The target is an HTH arsR-type domain-containing protein from Candidatus Bathyarchaeota archaeon.

Target sequence: MNEDLLIKALASPGRLKILRLLFQEKELNISQVGKKVKLPYKSVNQHLKILKKVGFVEEEKIGRIRIFRVKEENKKCEILRKLFET

Starting nanobody, numbered sequentially: QVQLQESGGGLVQTGGSLRLSCKASGRTSSILRVAWSRQAPGKQREFVASIRWDTGITYYSGSVKGRFTVSRDNAKETVYLQMNDLKPEDSAVYYCAAAPKTRSDFDIDNVDYWGRGTQVTVSS

Structure prediction before any mutation:
């Protein structure tokens, strides 16, 4: 694990809220994420970019719809899932 | 891999209905999502609707929301597009495509799946 990337991923309250939200939902588009965490698109987009880079989140595009979900094959995601469930 | 075949197109009057079918065969367990797109002559292909294979979560383009419904029949491994209140601007060739589970950054608009499609023609 690159500890510096993990620290960056977890160092933002907004980014943690997005990650928790995606663990609770099967998937969300970027508009839904923004509405649910009450952050503007630019901020949400930057947070999701970081979460993708560190390997916690993956993106799918369907037309103009950008869909995000937890990258389930990443074993560190299971640790985070258990943390958010308490 | 996965093969997809569209059917059910035809000629219908404005206000009418059609149901398109997208029959999947082969390694259908690898499918994450099925999406419908359409292309009218001289226009760019556009997203219409999609359904997630395992959860049934759906998305619709704004132009069809409220009029079209996408669904899946697990026993027949078929995805349907129910098109109601059809308008002349819905006239197009309709295509379906599958997003595979193995790709983490899949863009349905850039896949090379373009089969023959099925023609929908809505007359006045």
């Amino acid at each position: 694990m690159n500890e510096d990337l993990l620290i960056k991923a977890l160092a933002s309250p907004g980014r943690l809220k997005i990650l928790r939200l995606l663990f609770q939902e099967k998937e969300l588009n970027i508009s839904q994420v923004g509405k649910k965490v009450k952050l503007p698109y630019k901020s949400v987009n930057q947070h999701l970019k970081i979460l993708k880079k560190v390997g916690f989140v993956e993106e799918e595009k369907i037309g103009r719809i950008r869909i995000f979900r937890v990258k389930e094959e990443n074993k560190k995601c299971e640790i985070l899932r258990k943390l958010f469930e308490t | 891999q996965v093969q997809l075949q569209e059917s059910g197109g035809g000629l219908v009057q404005t206000g009418g209905s059609l149901r398109l079918s997208c029959k999947a065969s082969g390694r259908t367990s690898s499918i994450l999502r099925v999406a419908w797109s359409r292309q009218a002559p001289g226009k760019q292909r556009e997203f219409v609707a999609s359904i997630r294979w395992d959860t049934g979560i759906t998305y619709y383009s704004g132009s069809v929301k409220g009029r079209f419904t996408v669904s899946r029949d697990n026993a027949k491994e078929t995805v349907y597009l129910q098109m109601n209140d059809l308008k002349p601007e819905d006239s197009a060739v309709y295509y379906c495509a599958a997003a595979p589970k193995t790709r983490s950054d899949f863009d349905i608009d850039n896949v090379d799946y373009w089969g023959r499609g099925t023609q929908v023609t809505v007359s006045s």

Every structure described here, and every gain, loss or neutral effect on binding, is computed rather than measured.

In the p.Leu32Phe + p.Phe106Trp variant, the binder's predicted hold on the target is stronger. In CDR1, Leu32 only grazes target Glu60 and Arg69, whereas Phe32 rests against Arg69, a pairing that suits a flat aromatic ring. In CDR3, Trp106 keeps the backbone hydrogen bond to target Lys61 and adds packing against Glu60 and Ile62, although binder Ile108 leaves Ile62. Either ring could account for the gain. This variant becomes the parent, the design on which further substitutions are made.

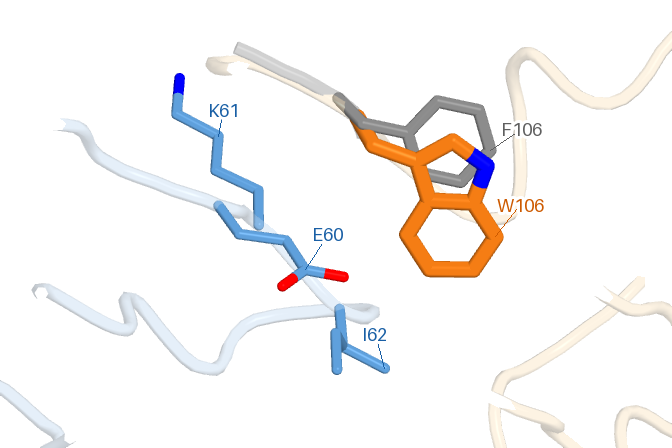
p.Phe106Trp beside target Glu60, Lys61 and Ile62, with the old side chain gray, the new one orange and target residues blue. Dashes in these pictures mark polar contacts in a single prediction; only those that persist from model to model count as bonds in the text.

In silico, p.Phe32Trp + p.Ser50Met should leave affinity for the target about the same. Trp32 keeps the contact with target Arg69 and also packs against and hydrogen-bonds to Glu60. In CDR2, Met50 lies against target Ile62, as serine does. Losses elsewhere may offset the additions: framework Phe47 leaves target Ile62, and binder Thr55 leaves target Lys26. The parent is retained.

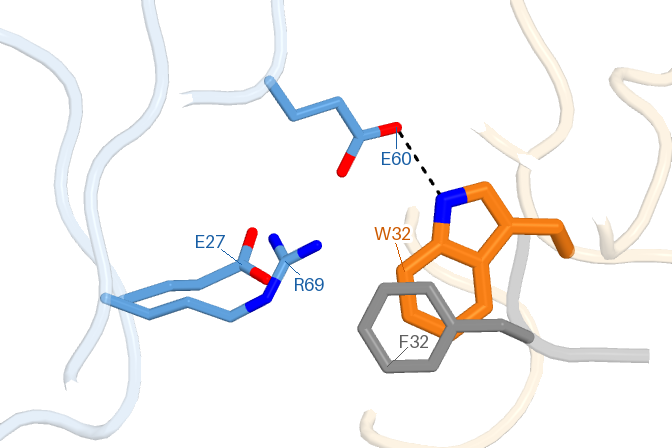
p.Phe32Trp with target Glu27, Glu60 and Arg69.

The binder receives p.Phe32Gln + p.Ser104Asn, and the predicted outcome for binding is a steep decline. In the parent, Phe32 leans on target Arg69, while CDR3 Ser104 just brushes target Glu59 and Glu60. The variant cannot be placed reliably, so its contacts are unknown. Losing the ring is a plausible cause, but the asparagine may also contribute. Neither substitution is kept.

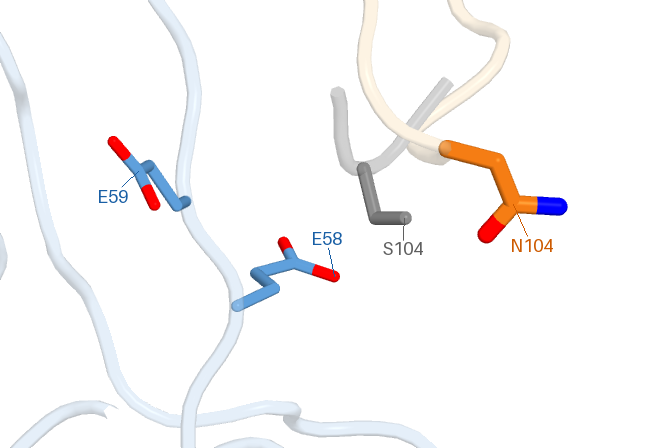
p.Ser104Asn near target Glu58 and Glu59.

The binder with p.Pro100Gly + p.Arg103Asn is expected to bind far more avidly than the parent. Neither original CDR3 residue has a steady target contact; Gly100 has none either, and Asn103 only skims target Glu60. Their neighbors, however, gain hydrogen bonds: Lys101 through its backbone to target Arg69, Ser104 backbone to backbone with target Lys61, and Trp106 to target Glu60. Binder Arg33 stops packing against target Ile62. Exchanging rigid proline for flexible glycine may let the loop settle along the target strand, though removing the arginine could matter too. Both substitutions enter the parent.

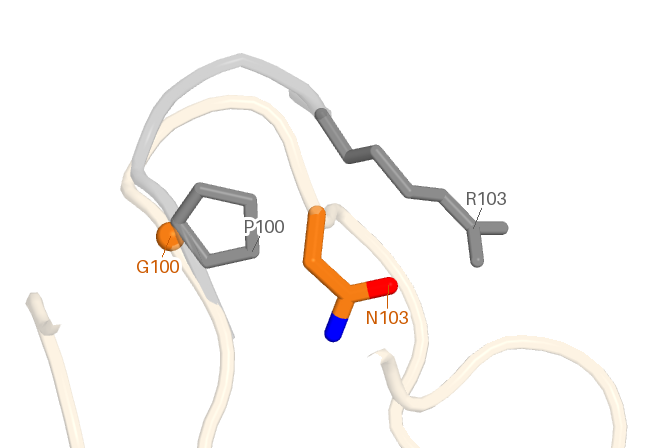
p.Pro100Gly + p.Arg103Asn, with no target residue near enough to be drawn.

Binding-wise, the p.Ser50Phe + p.Ser104Val variant is predicted to be severely impaired. Phe50 presses on target Ile62, which Ser50 now scarcely reaches, but Val104 loses the backbone bond to target Lys61. Binder Arg33 gives up its salt bridge to target Glu27 and its packing against Glu60, while binder Arg52 pairs with Glu60 and approaches the like-charged target Arg69. Valine has the same backbone groups as serine, so the lost bond suggests a displaced loop, which either substitution might cause. The parent stands.

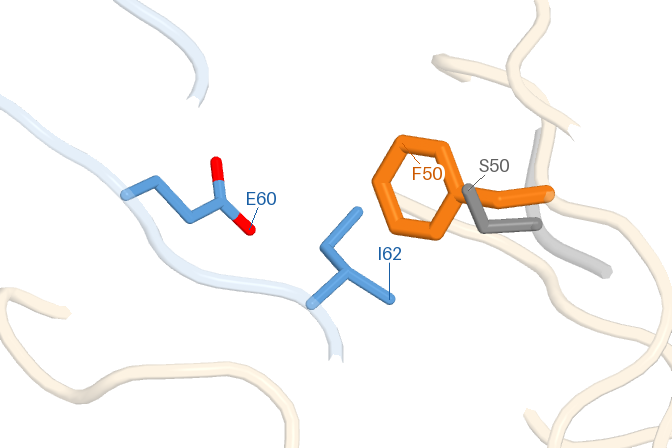
p.Ser50Phe beside target Glu60 and Ile62.

In the p.Arg52Asp + p.Thr55Trp variant, the modelled hold on the target is much weaker. In the parent's CDR2, Arg52 forms a salt bridge with target Glu27, and Thr55 sits against target Lys26. No trustworthy complex emerges for the variant. Aspartate would replace attraction to Glu27 with repulsion, and tryptophan may be too bulky beside Lys26. Both are discarded.

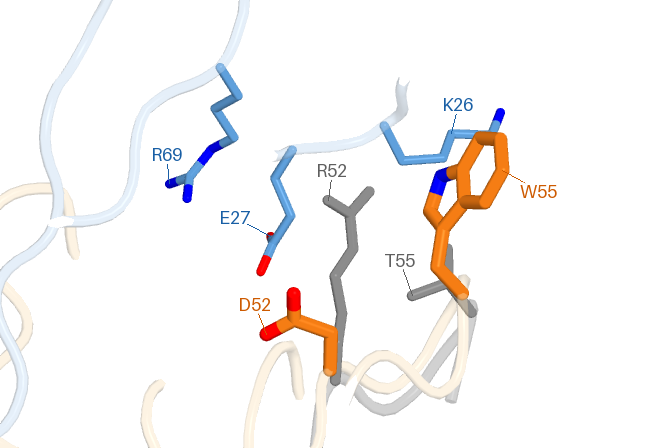
p.Arg52Asp + p.Thr55Trp laid onto the parent's pose, with target Lys26, Glu27 and Arg69.

In silico, p.Asn103Arg + p.Asp105Gly should lower affinity. Arg103 loses asparagine's faint contact with target Glu60. Asp105 grazes target Lys61, and Gly105 only grazes Glu59 through Lys61. The backbone hydrogen bonds of binder Lys101 and Ser104 disappear even though Gly100 remains, suggesting that residues with little direct contact help set the shape of CDR3. The parent keeps Asn103 and Asp105.

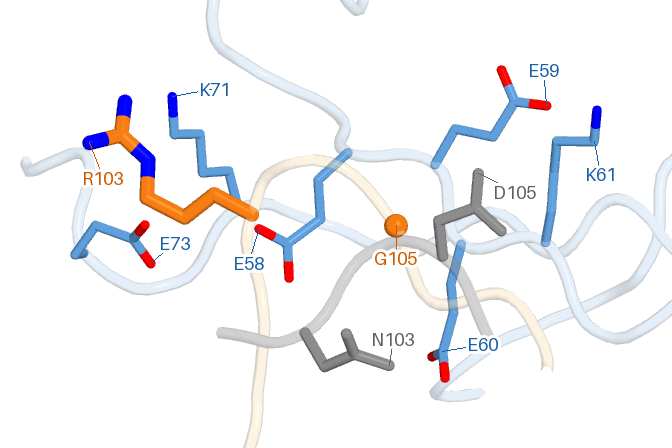
p.Asn103Arg + p.Asp105Gly, with the parent laid onto the new pose, near target Glu58 through Lys61, Lys71 and Glu73.

The binder is given p.Arg33Phe + p.Tyr59Arg, and the computed outcome is a large decline in binding. CDR1 Arg33 normally forms salt bridges with target Glu27 and Glu60. CDR2 Tyr59 hydrogen-bonds to target Glu27 and also packs against Asn29, Ile65 and Ile67. The variant's placement is uncertain, but phenylalanine cannot form salt bridges, and arginine probably suits the isoleucines less well than a ring does. The parent is unchanged.

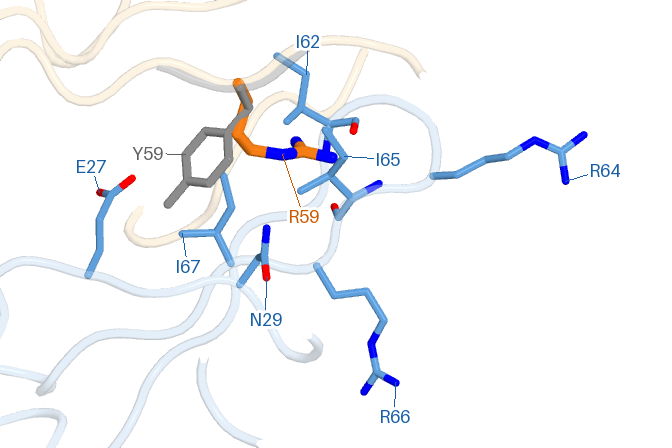
p.Tyr59Arg laid onto the parent's pose, among target residues including Glu27, Asn29, Ile65 and Ile67.

The binder with p.Ser50Pro + p.Ala99Asn is predicted to bind more avidly than the parent. Where Ser50 hardly meets target Ile62, Pro50 nestles against both Ile62 and Ile65, its compact nonpolar ring plausibly suiting this hydrophobic patch. Position 99 in CDR3 has no steady contact before or after, though an indirect effect is possible. The gain comes despite binder Phe47 leaving target Gly63 and Ile65, and binder Lys101 losing its bond to target Arg69. This variant becomes the parent.

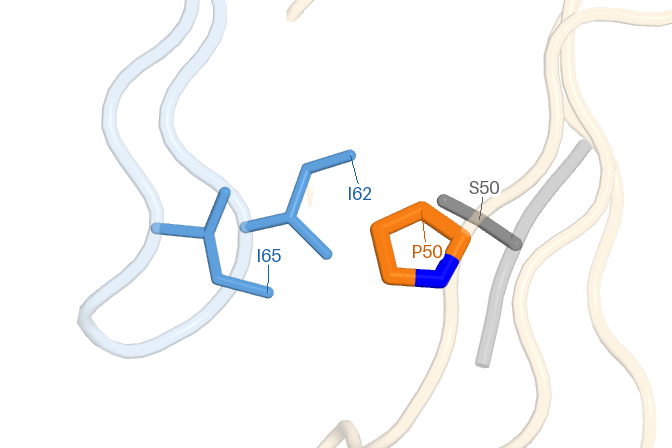
p.Ser50Pro with target Ile62 and Ile65.

In predicted binding, the p.Arg52Tyr + p.Trp106Tyr variant is greatly impaired. It removes the charge that pairs with target Glu27, along with the indole that hydrogen-bonds to target Glu60 and covers Ile62. Without a dependable model of the complex, it is unclear what either tyrosine does or which loss costs more. Neither is carried forward.

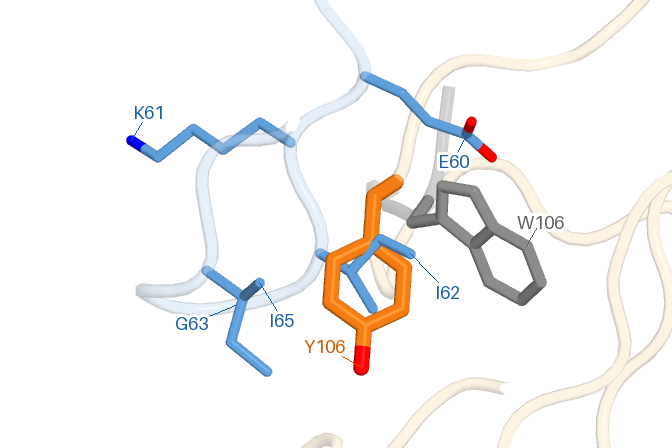
p.Trp106Tyr laid onto the parent's pose, with target Glu60 through Gly63 and Ile65.

In the p.Ala35Pro + p.Arg52Asn variant, the binder's hold is computed to be weaker. Position 35 in CDR1 just brushes target Ile62 as either residue. Asn52 still reaches target Glu27, but with a neutral hydrogen bond in place of the salt bridge. The lost charge attraction is a likely cause, although proline could also strain the backbone. The parent is retained.

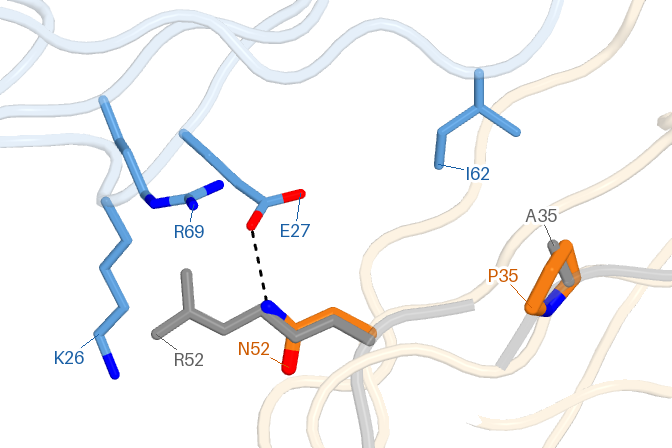
p.Ala35Pro + p.Arg52Asn with target Lys26, Glu27, Ile62 and Arg69.

In silico, p.Phe32Val + p.Ala35Gly should sharply lower affinity. Both side chains shrink: Val32 no longer reaches target Arg69, and Gly35 loses alanine's light touch on target Ile62. Binder Pro50 also parts from target Ile65. As with glutamine, the result fits a preference for an aromatic ring at position 32, though glycine may separately loosen the binder's structure. The pair is dropped.

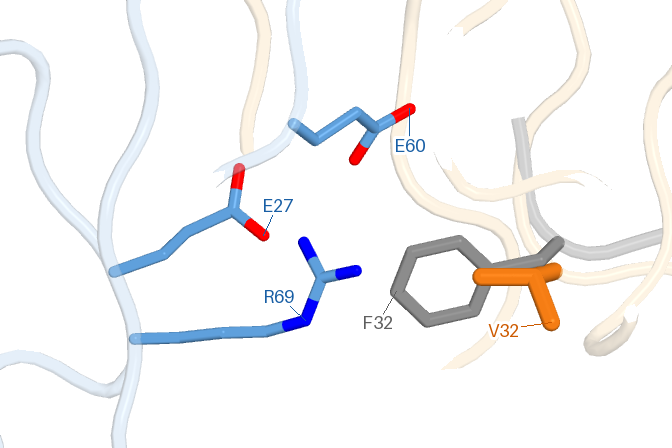
p.Phe32Val near target Glu27, Glu60 and Arg69.

The substitutions p.Ile57Tyr + p.Trp106Tyr are made, and the predicted outcome is a large decline in binding. In CDR2, Tyr57 lies against target Lys26 and Glu27, as isoleucine does. Tyr106 stays against target Glu60 and makes a backbone bond to Lys61, but lacks tryptophan's hydrogen bond to Glu60 and its reach to Ile62. This suggests that position 106 needs more than just an aromatic ring, although its effect is not isolated. The parent stands.

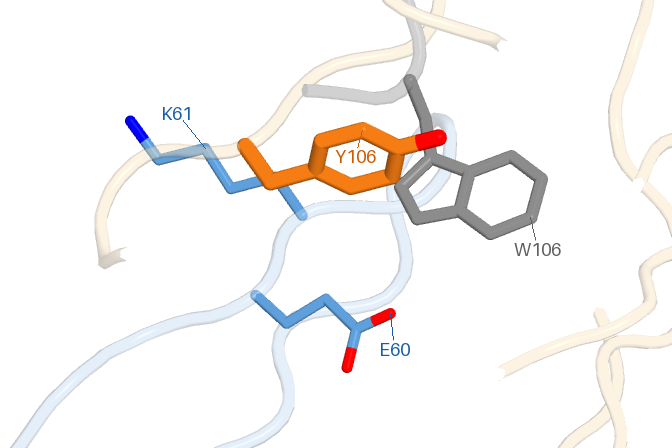
p.Trp106Tyr beside target Glu60 and Lys61, with the parent laid onto the new pose.

The binder with p.Arg33Tyr + p.Ile57Thr is expected to bind far less avidly than the parent. The salt bridges from position 33 to target Glu27 and Glu60 vanish, as does the packing of position 57 against target Lys26 and Glu27. Neither new residue finds a steady contact, and the binder shifts on the target, consistent with the loss of an anchor. Neither substitution is kept.

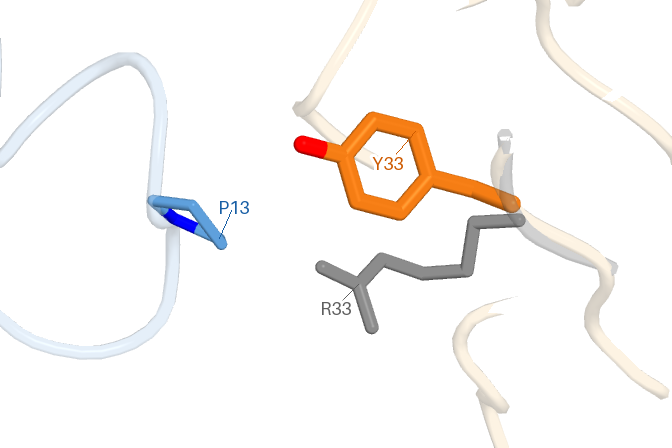
p.Arg33Tyr near target Pro13, with the parent laid onto the new pose.

Binding-wise, the p.Ile57Trp + p.Tyr59Ala variant is modelled as heavily impaired. Trp57 leaves target Lys26, hydrogen-bonds to the backbone of Glu27 and packs against Glu27, Leu28 and Ile67. Ala59 retains only target Ile65, losing tyrosine's hydrogen bond to Glu27 and the rest of its packing. The tryptophan's new contacts apparently cannot replace what tyrosine supplies. The parent is retained.

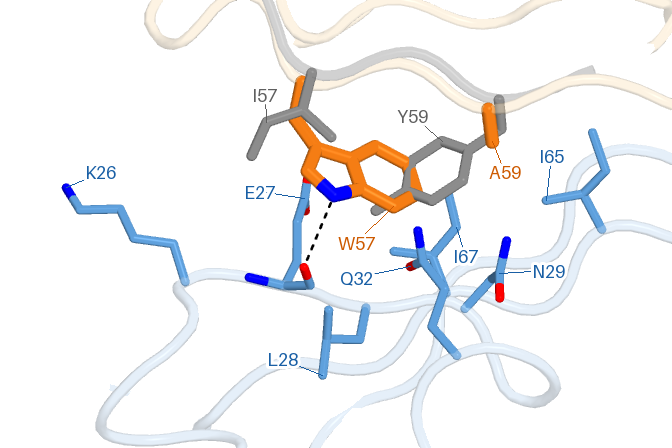
p.Ile57Trp + p.Tyr59Ala with target Lys26 through Asn29, Gln32, Ile65 and Ile67.

In the p.Arg33Lys + p.Lys101Arg variant, the predicted hold on the target is far weaker, although both charges are conserved. No reliable arrangement of the complex is found. In the parent, Lys101 merely skims target Arg69, while Arg33 engages target Glu27 and Glu60 together. Lysine's single amino group may be unable to span them as arginine's broad guanidinium does, though Arg101 might also interfere near Arg69. The parent stays as it is.

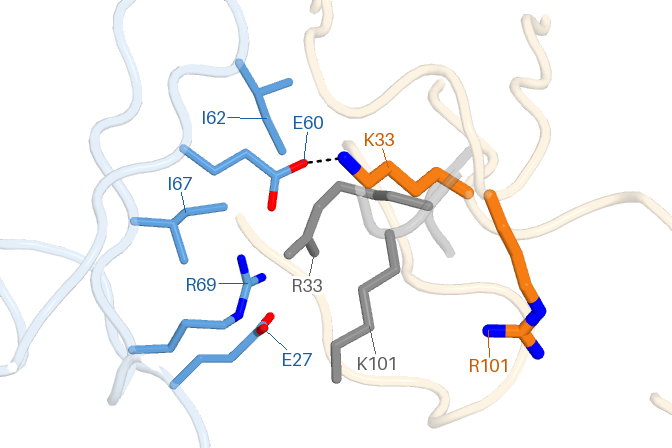
p.Arg33Lys + p.Lys101Arg with target Glu27, Glu60, Ile62, Ile67 and Arg69.

The best design overall carries p.Leu32Phe + p.Ser50Pro + p.Ala99Asn + p.Pro100Gly + p.Arg103Asn + p.Phe106Trp. It is predicted to bind far better than the starting nanobody, through a confidently modelled interface.

Final sequence: QVQLQESGGGLVQTGGSLRLSCKASGRTSSIFRVAWSRQAPGKQREFVAPIRWDTGITYYSGSVKGRFTVSRDNAKETVYLQMNDLKPEDSAVYYCAANGKTNSDWDIDNVDYWGRGTQVTVSS

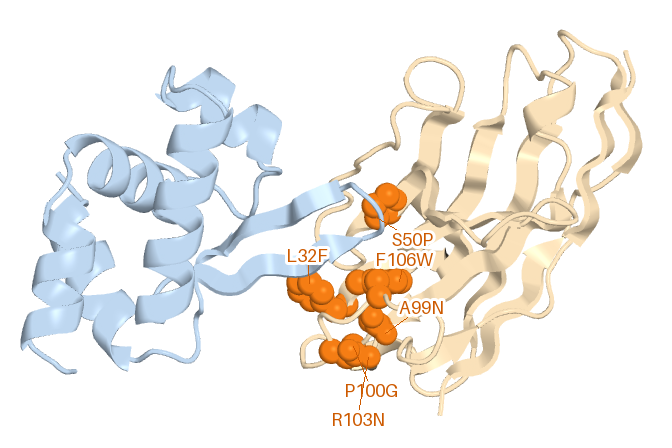
The whole final complex, with the target pale blue, the binder pale orange and side chains that differ from the start as orange spheres.

The predictions favor a binder that meets target Glu27 and Glu60 with arginines, Arg33 bridging both and Arg52 reinforcing the hold on Glu27. Around these they favor aromatic side chains: Phe32 against target Arg69, where tryptophan also seems tolerated; Tyr59 across target Glu27, Asn29, Ile65 and Ile67; and Trp106 over target Glu60 and Ile62. Compact Pro50 fits target Ile62 and Ile65, supported by framework Phe47, while Thr55 and Ile57 cover target Lys26. In CDR3, Gly100 with Asn103 appears to help through loop shape.

The predictions disfavor variants that replace either arginine, even with lysine at 33, remove the ring at 32 or 59, or put tyrosine at 106, as well as the pairing of Phe50 with Val104. Because substitutions always come in pairs here, each preference at a single position remains an inference.